Client: The surface my binder covers is a patch of helices and loops on the target, a DUF2384 domain-containing protein from Cytophagaceae.

The target sequence, possibly one domain of the protein: MILVCESEQAEGATVSASLPRTNPRSLLQVVSRYREILTSVTQRAAQEDAPTVASFLGLSLTNYYTKRRGELPFTYADVTRLTHRYGTEQERADLQRFFQVRDGLYSWLQNSPIPLVRFRRLLGLQHYRDFSRRGQHPDTWRLYDLEKIGQFLAQVGQV

The starting minibinder, 64 residues long: QFDFAAVPNASEEQIEQAEFVVERGRQEGLSAEEILRILEVLFRQDGNDNSEFIAAIRRALEAA

Here is the predicted structure of the unmutated complex.
Amino acid sequence: MILVCESEQAEGATVSASLPRTNPRSLLQVVSRYREILTSVTQRAAQEDAPTVASFLGLSLTNYYTKRRGELPFTYADVTRLTHRYGTEQERADLQRFFQVRDGLYSWLQNSPIPLVRFRRLLGLQHYRDFSRRGQHPDTWRLYDLEKIGQFLAQVGQV
Amino acid sequence: QFDFAAVPNASEEQIEQAEFVVERGRQEGLSAEEILRILEVLFRQDGNDNSEFIAAIRRALEAA
């Protein structure tokens, strides 16, 4: 049910782009929720001994403190591990929904009525291959990229 | 189907992108207003609102 881009595509319209249900409100909602989960699980982790948390994440203590100060982002893998250990059942489910939306986004964009080049330009990417990598390696989507796309989709489709 | 090349202010890229949006939008069941909203945002990003081109596209969509 949470394969938002691809499963909507399969529901009887072979060439249809999946505009409405994974459109900007859904994308912005899962991005916002991801940020809330990150805040909650990092606050809970900060109550534990820092070397213990750093070891759990596979980080040096220095890198853990750098990420905690906001000077380096926690990766998706870091957030997954933090949420597994410090998250509620609902937070784990919401994080998986975020990953499902992220993982389906490139295919959704390819099938939308908006030329794919417009999203590449929105993200400041000069080469198609840099943009298309997100389809094969969805962990390369930056959270900021997802937010920019969601805001752009709101401009073209929600008003 | 649409003769967008007759509009003097549209670049070749704008014409190609408008044809893409119109064709794909109609395939998805978008209304003419939904299609035109997409195009208005795209042209605004180009720094050329191109209201004459938008009007031509509207006329073409209404005739279909």
């Amino acid at each position: 049910m949470i394969l938002v881009c691809e499963s909507e595509q399969a529901e009887g319209a072979t060439v249809s782009a999946s505009l409405p249900r994974t459109n900007p409100r859904s994308l912005l909602q899962v991005v916002s929720r991801y940020r809330e989960i990150l805040t909650s699980v990092t606050q809970r982790a900060a109550q534990e001994d820092a070397p213990t948390v750093a070891s759990f994440l596979g980080l040096s203590l220095t890198n853990y403190y750098t990420k905690r100060r906001g000077e380096l982002p926690f990766t998706y893998a870091d957030v997954t591990r933090l949420t597994h250990r410090y998250g509620t059942e609902q937070e784990r489910a919401d994080l998986q929904r975020f990953f499902q939306v992220r993982d389906g986004l490139y295919s959704w964009l390819q099938n939308s009525p908006i030329p794919l080049v417009r999203f590449r330009r929105l993200l400041g990417l000069q080469h198609y291959r840099d943009f298309s990598r997100r389809g094969q390696h969805p962990d390369t989507w930056r959270l900021y990229d997802l937010e920019k796309i969601g805001q752009f989709l709101a401009q073209v489709g929600q008003v | 189907q649409f003769d967008f090349a007759a509009v003097p202010n549209a670049s070749e890229e704008q014409i190609e992108q408008a044809e893409f949006v119109v064709e794909r939008g109609r395939q998805e069941g978008l209304s003419a207003e939904e299609i035109l909203r997409i195009l208005e945002v795209l042209f605004r990003q180009d720094g050329n609102d191109n209201s004459e081109f938008i009007a031509a596209i509207r006329r073409a969509l209404e005739a279909a």

Consultant: Every structure and binding effect here comes from computation, with no experimental measurement behind it. Mutations are always in the binder, and each mutant is compared with the baseline, the best design so far, beginning with your starting sequence.

Client: What happens with E to D at position 28, L to F at 30, V to A at 41 and L to K at 42?

Consultant: This mutant is far less likely to bind, by the model, and has no reliable placement. In the baseline, V41 and L42 on the binder's second helix cover the target's Q155, V156, F152 and R118. Alanine would cover less, and lysine would bring positive charge beside R118, though simultaneous mutations make blame uncertain.

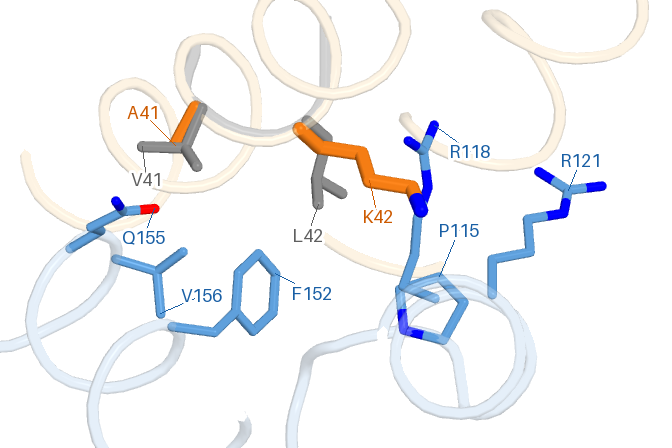
V to A at 41 and L to K at 42 near target R118, F152 and V156, with old side chains gray, new ones orange and target residues blue. Here and below, any dashes link polar atoms that lie close in one sampled model; the text goes by what most predictions agree on, which may be fewer bonds.

Client: And E to L at position 13, Q to A at 17, F to L at 20 and Q to P at 45?

Consultant: Predicted binding is much weaker, with no dependable pose. On the first helix, binder E13 pairs with target R121, Q17 hydrogen-bonds to R118, and F20 lies across P113, I114 and P115. The replacements remove those polar groups and the ring, while proline may distort the second helix.

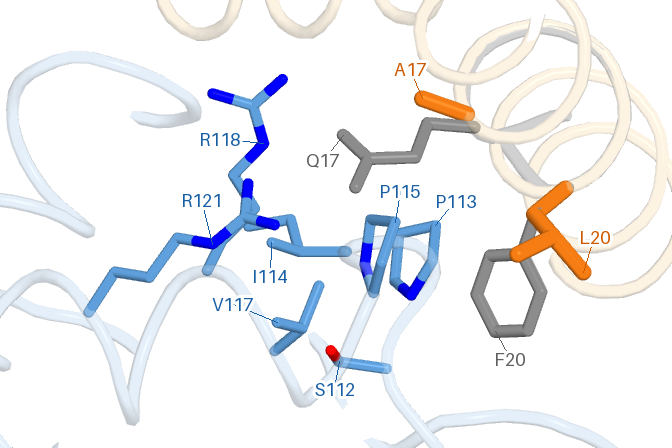
F to L at 20 and Q to A at 17, with target P113, P115 and R118.

Client: What about Q to R at position 17, E to L at 28, L to I at 30 and I to V at 38?

Consultant: By the model, it is much less likely to bind, and its position is unresolved. Arginine at 17 would face the target's R118, like charge against like. Binder L30 and I38 both rest against target P113, so reshaping them may also loosen that fit.

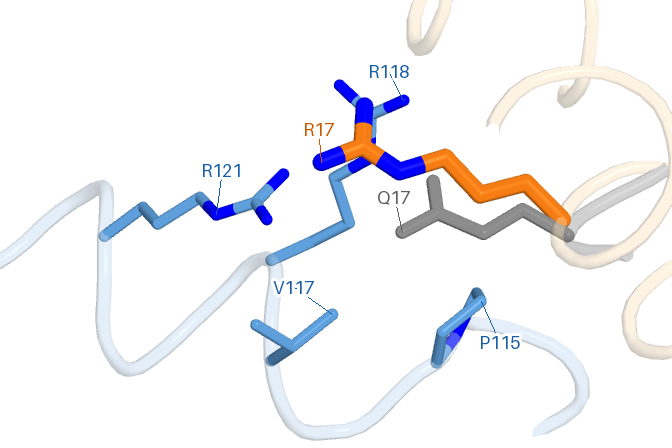
Q to R at 17, with target P115, R118 and R121.

Client: Take E to K at position 13, F to D at 20, V to I at 21 and D to F at 46.

Consultant: The prediction is far weaker binding, without a trustworthy complex. Binder E13 and D46 form salt bridges with the target's R121 and R118, and neither replacement can. Aspartate at 20 would also put a charge on a nonpolar stretch, where shedding its water is costly.

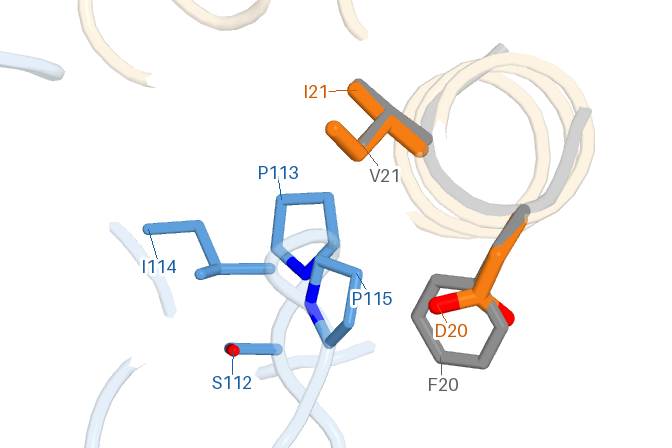
F to D at 20 and V to I at 21, beside target P113, I114 and P115.

Client: How about R to H at position 26, E to Q at 28 and L to F at 42?

Consultant: This one is predicted to bind more tightly and becomes the baseline. Binder F42 keeps leucine's contacts with target R118 and F152 and also reaches I114 and P115, suggesting that the ring fills the space better. Binder Q28 donates a hydrogen bond to the backbone of target N111, which glutamate only grazed. Position 26 has no lasting contact either way. In exchange, binder R24 loses its bond to N111, and Q17 and V21 ease off P115. The gain belongs to the set as a whole.

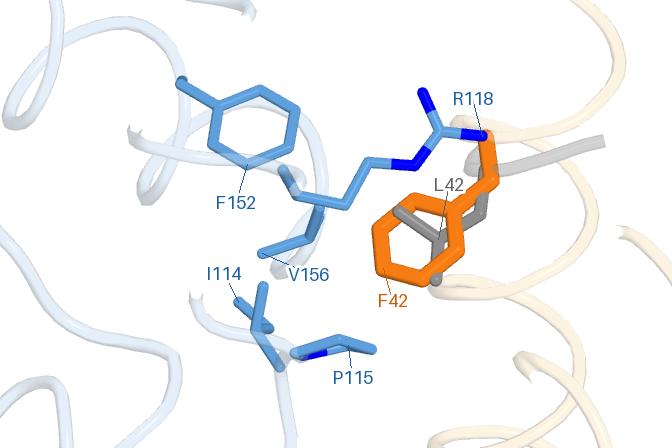
L to F at 42, among target I114, P115, R118 and F152.

Client: Next is R to Y at position 24, Q to E at 28, L to I at 30 and F to R at 42.

Consultant: Binding is far less likely, by the model, and no pose is convincing. Binder R24 hydrogen-bonds to the backbone of target Q110 and S112, which tyrosine would struggle to reproduce. Arginine at 42 would put charge in a largely nonpolar site beside the target's own R118.

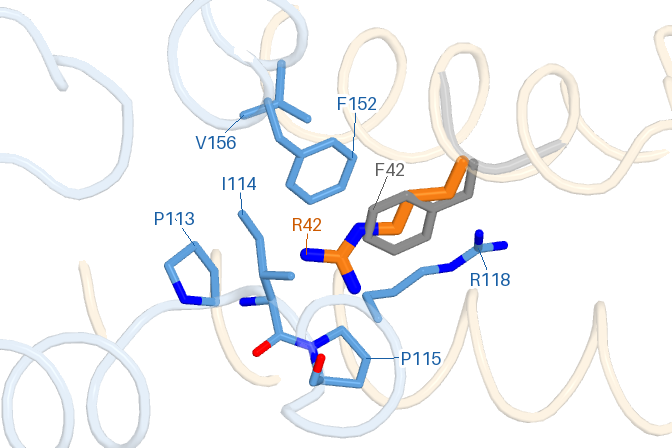
F to R at 42, with target I114, R118 and F152.

Client: What of F to I at position 20, V to I at 21, G to E at 25 and R to Y at 37?

Consultant: It is predicted to bind much more weakly, with no settled pose. Isoleucine lacks the broad face that binder F20 lays over the target's P113 to P115 loop. Binder V21 and G25 just skim that loop, so larger residues might crowd it.

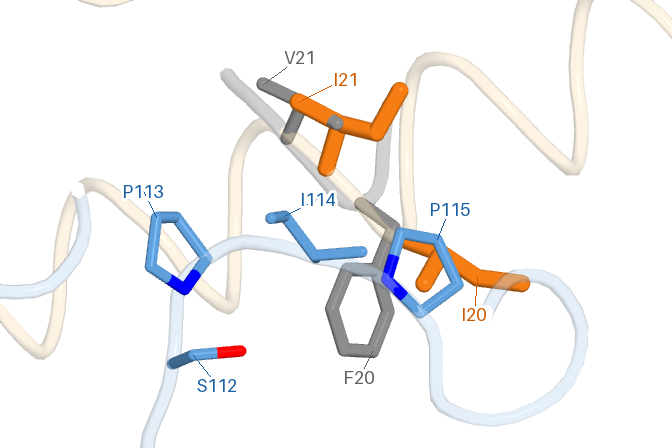
F to I at 20 and V to I at 21, along target P113, I114 and P115.

Client: Suppose we take Q to Y at position 17, F to A at 20, R to H at 37 and Q to F at 45.

Consultant: The model makes binding much less likely and cannot place the binder reliably. Alanine at 20 strips away most of the side chain covering the target's proline loop, a plausible cause. The effect at 37, where arginine touches target V156, cannot be separated out.

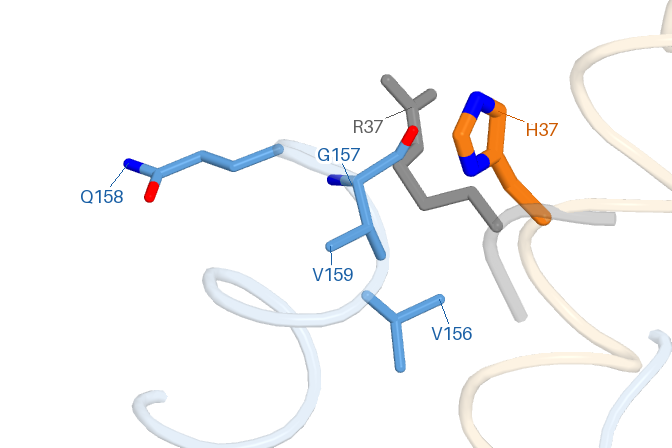
R to H at 37, near target V156 and Q158.

Client: And F to Y at position 20, Q to T at 28 and I to M at 38?

Consultant: Much weaker binding is predicted. Binder Y20 keeps the loop contacts, and M38 extends from target P113 to I114 and V156. However, the shorter T28 loses the hydrogen bond to target N111, binder R24 trades its bond to S112 for one to N111, and R37 leaves V156. These shifts don't clearly explain so large a drop.

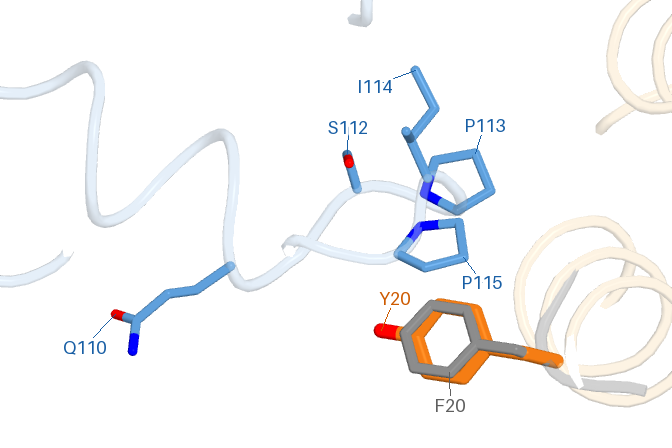
F to Y at 20, against target P113, I114 and P115.

Client: What comes of F to L at position 20, F to E at 42 and Q to W at 45?

Consultant: The mutant is far less likely to bind, by the model, and lacks a credible pose. Both rings that contact the target's I114 and P115 are gone. Glutamate at 42 might seem to suit target R118, but it would probably sit poorly among the nonpolar neighbors.

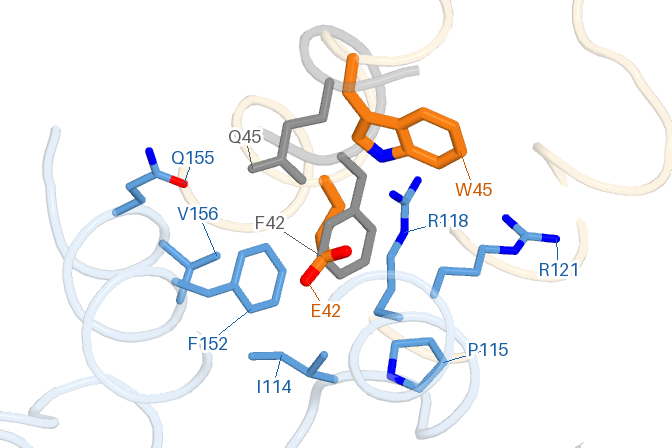
F to E at 42 and Q to W at 45, near target R118, F152 and Q155.

Client: Consider Q to P at position 17, R to K at 24 and R to I at 37.

Consultant: Predicted binding weakens sharply, and the placement is uncertain. Proline cannot supply the hydrogen bond to target R118 and may kink the first helix. Lysine keeps the charge at 24 but lacks arginine's forked tip, which is well shaped to bridge the backbone of target Q110 and S112.

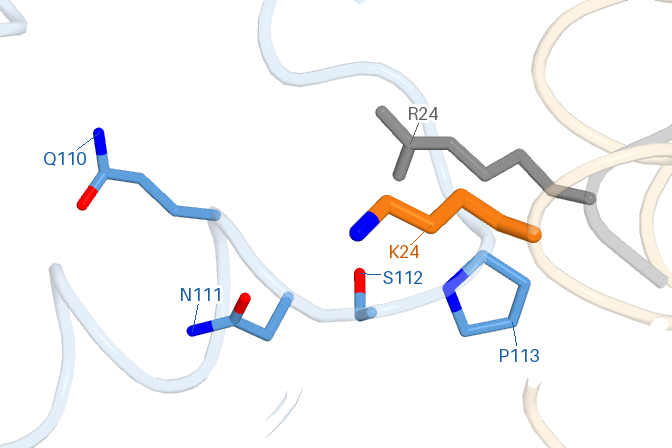
R to K at 24, with target Q110, S112 and P113.

Client: How does E to Y at position 13 fare, with R to F at 37, I to L at 38 and V to I at 41?

Consultant: It is predicted to bind far more weakly. Position 13 loses its salt bridge to target R121, although binder D46 picks one up. Binder L38 gains target I114 and V156, but F20 loses I114, I41 loses Q155, and both F42 and Q45 come off F152. The new nonpolar contacts seem to come at the expense of existing ones.

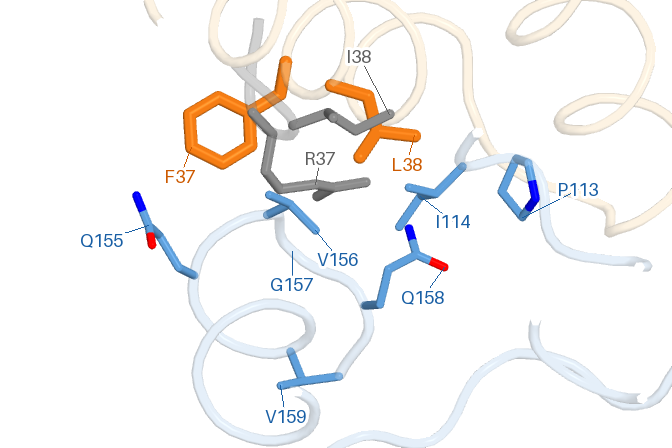
I to L at 38 and R to F at 37, near target P113, I114 and V156.

Client: Now R to H at position 24, G to W at 25, L to Q at 30 and R to M at 37.

Consultant: By the model, binding is much less likely, with no clear arrangement. Histidine at 24 is probably too short for arginine's backbone bonds. Tryptophan adds great bulk beside target P113, and glutamine makes that proline's partner at 30 polar.

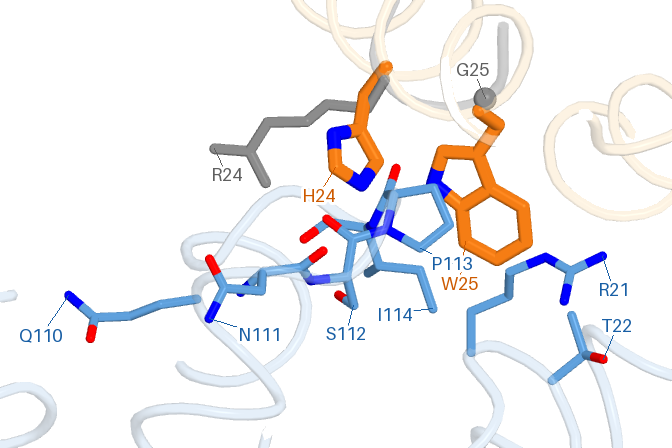
R to H at 24 and G to W at 25, by target Q110, S112 and P113.

Client: What about Q to M at position 28, E to D at 34 and F to R at 42?

Consultant: Expect far weaker binding and no reliable pose. Methionine cannot make glutamine's bond to target N111. Binder E34 forms a salt bridge with target R21, which the shorter aspartate may not reach, and arginine again replaces the ring at 42.

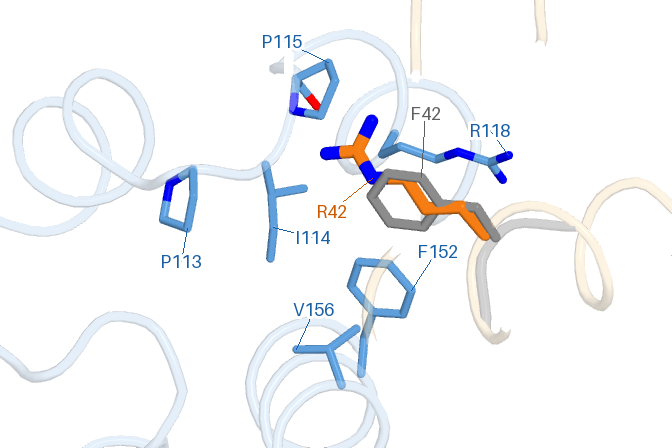
F to R at 42, beside target P115, R118 and F152.

Client: And E to R at position 13, Q to K at 28, L to F at 30 and F to L at 42?

Consultant: This is predicted to bind much more weakly. Binder R13 sits close to the target's R118 and R121, swapping attraction for likely repulsion. Binder L42 retains only R118, and F20 slips off P113 and I114. Binder K28 still bonds to target N111 and F30 touches R21 and P113, but those and small gains elsewhere apparently don't compensate.

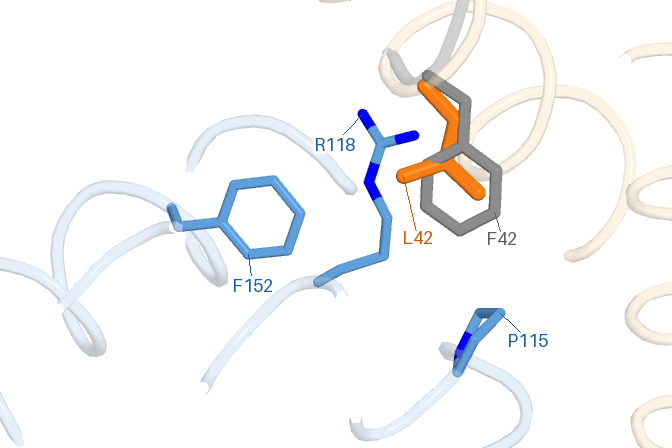
F to L at 42, with target P115, R118 and F152.

Client: Then Q to M at position 17, E to L at 34, F to Y at 42 and F to A at 43?

Consultant: The model rates binding far less likely and finds no firm pose. The side chains bonding to target R118 from 17 and to target R21 from 34 become nonpolar, and tyrosine adds a hydroxyl to the site at 42. Binder F43 has no regular target contact, so any effect there may be on the fold.

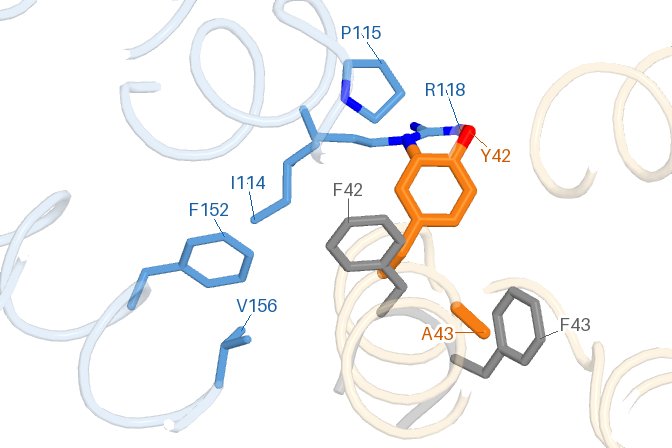
F to Y at 42 and F to A at 43, with target I114, R118 and F152.

Client: What happens with Q to W at position 17, R to T at 37, V to N at 41 and F to D at 43?

Consultant: Much weaker binding is predicted, with the pose in doubt. Tryptophan offers target R118 no oxygen to bond to. Threonine and asparagine would give target V156 less nonpolar cover, and aspartate at 43 could unsettle the binder itself.

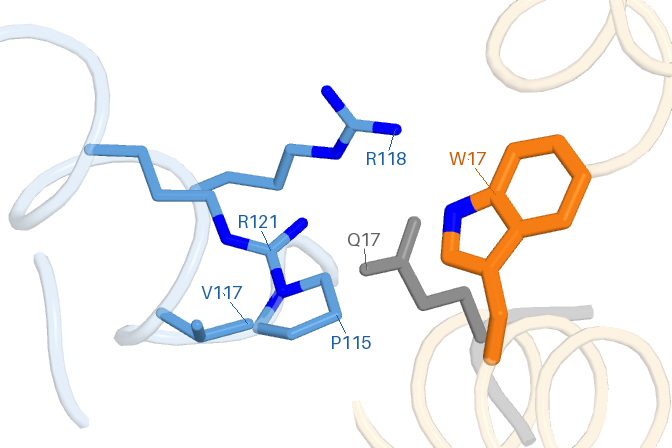
Q to W at 17, near target P115, R118 and R121.

Client: How about Q to S at position 1, Q to D at 17, R to H at 37 and Q to R at 45?

Consultant: The mutant is predicted to bind more tightly, so it takes over as the baseline. Binder D17 turns a hydrogen bond with target R118 into a salt bridge. Binder H37 stays on V156 and adds a bond to the backbone of Q155, while R45 stays on F152 and also bonds to Q155. Position 1 remains off the interface. Polar links are added while nonpolar contacts survive, which may explain the gain. Histidine at 37 also appeared in a much weaker predicted binder, so its companions matter.

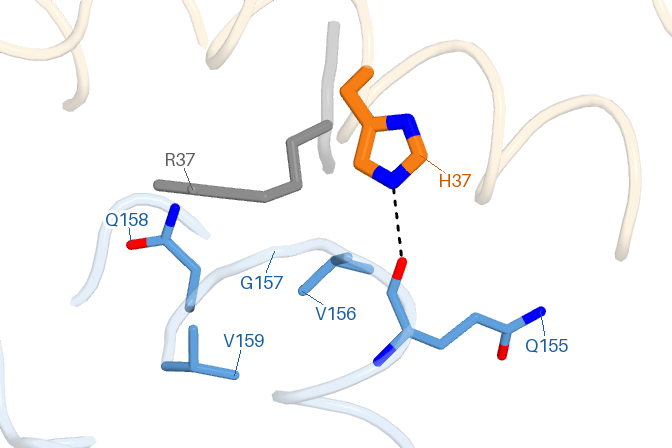
R to H at 37, with target Q155 and V156.

Client: And V to I at position 41, F to W at 42 and R to K at 44?

Consultant: It is far less likely to bind, by the model, with no dependable placement. Binder V41 and F42 already meet target V156 and F152, so enlarging both may overfill the space. Binder R44 only brushes target Q155.

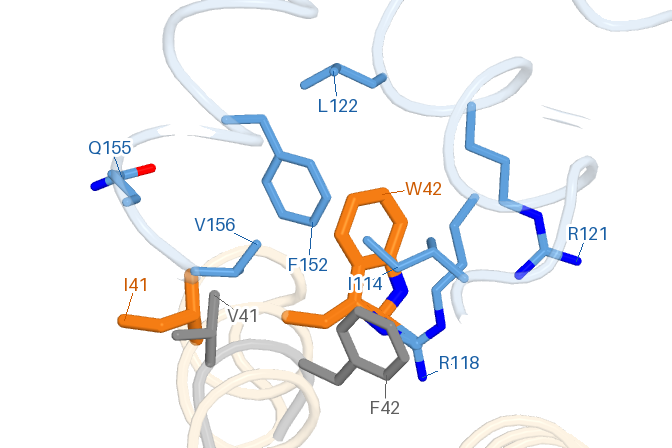
F to W at 42 and V to I at 41, among target R118, F152 and V156.

Client: Which design comes out best overall?

Consultant: The current baseline, which carries S1, D17, H26, Q28, H37, F42 and R45. It is predicted to bind far more tightly than the start, with a confidently modelled interface.

Its sequence: SFDFAAVPNASEEQIEDAEFVVERGHQQGLSAEEILHILEVFFRRDGNDNSEFIAAIRRALEAA

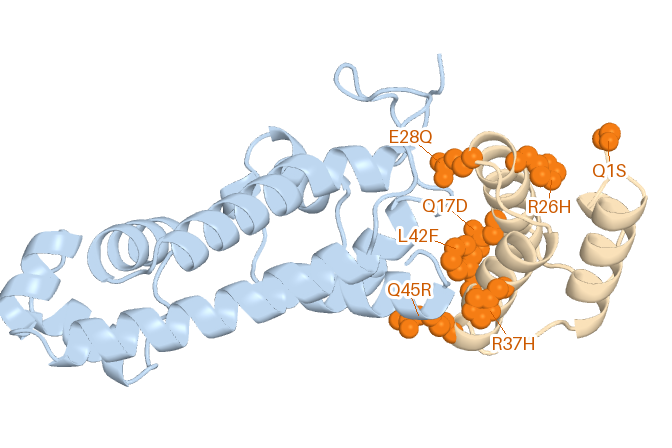
The final complex, with the target pale blue, the binder pale orange and side chains that differ from the start as orange spheres.

Client: So what does this target want from a binder?

Consultant: The predictions favor a nonpolar center ringed by matched polar groups, though no mutation is tested alone. Phenylalanines at binder positions 20 and 42 cover the target's P113 to P115 loop and F152, supported by L30, I38 and V41. Acidic side chains at 13, 17 and 46 meet target R121 and R118, and one at 34 meets target R21. Hydrogen-bond donors hold the edges: binder R24 and Q28 on the backbone of target Q110 to S112, and H37 and R45 at Q155.

The same predictions argue against positive charge at 13 or 17, charged or resized residues at 20 and 42, proline within the helices, and replacing the arginine at 24.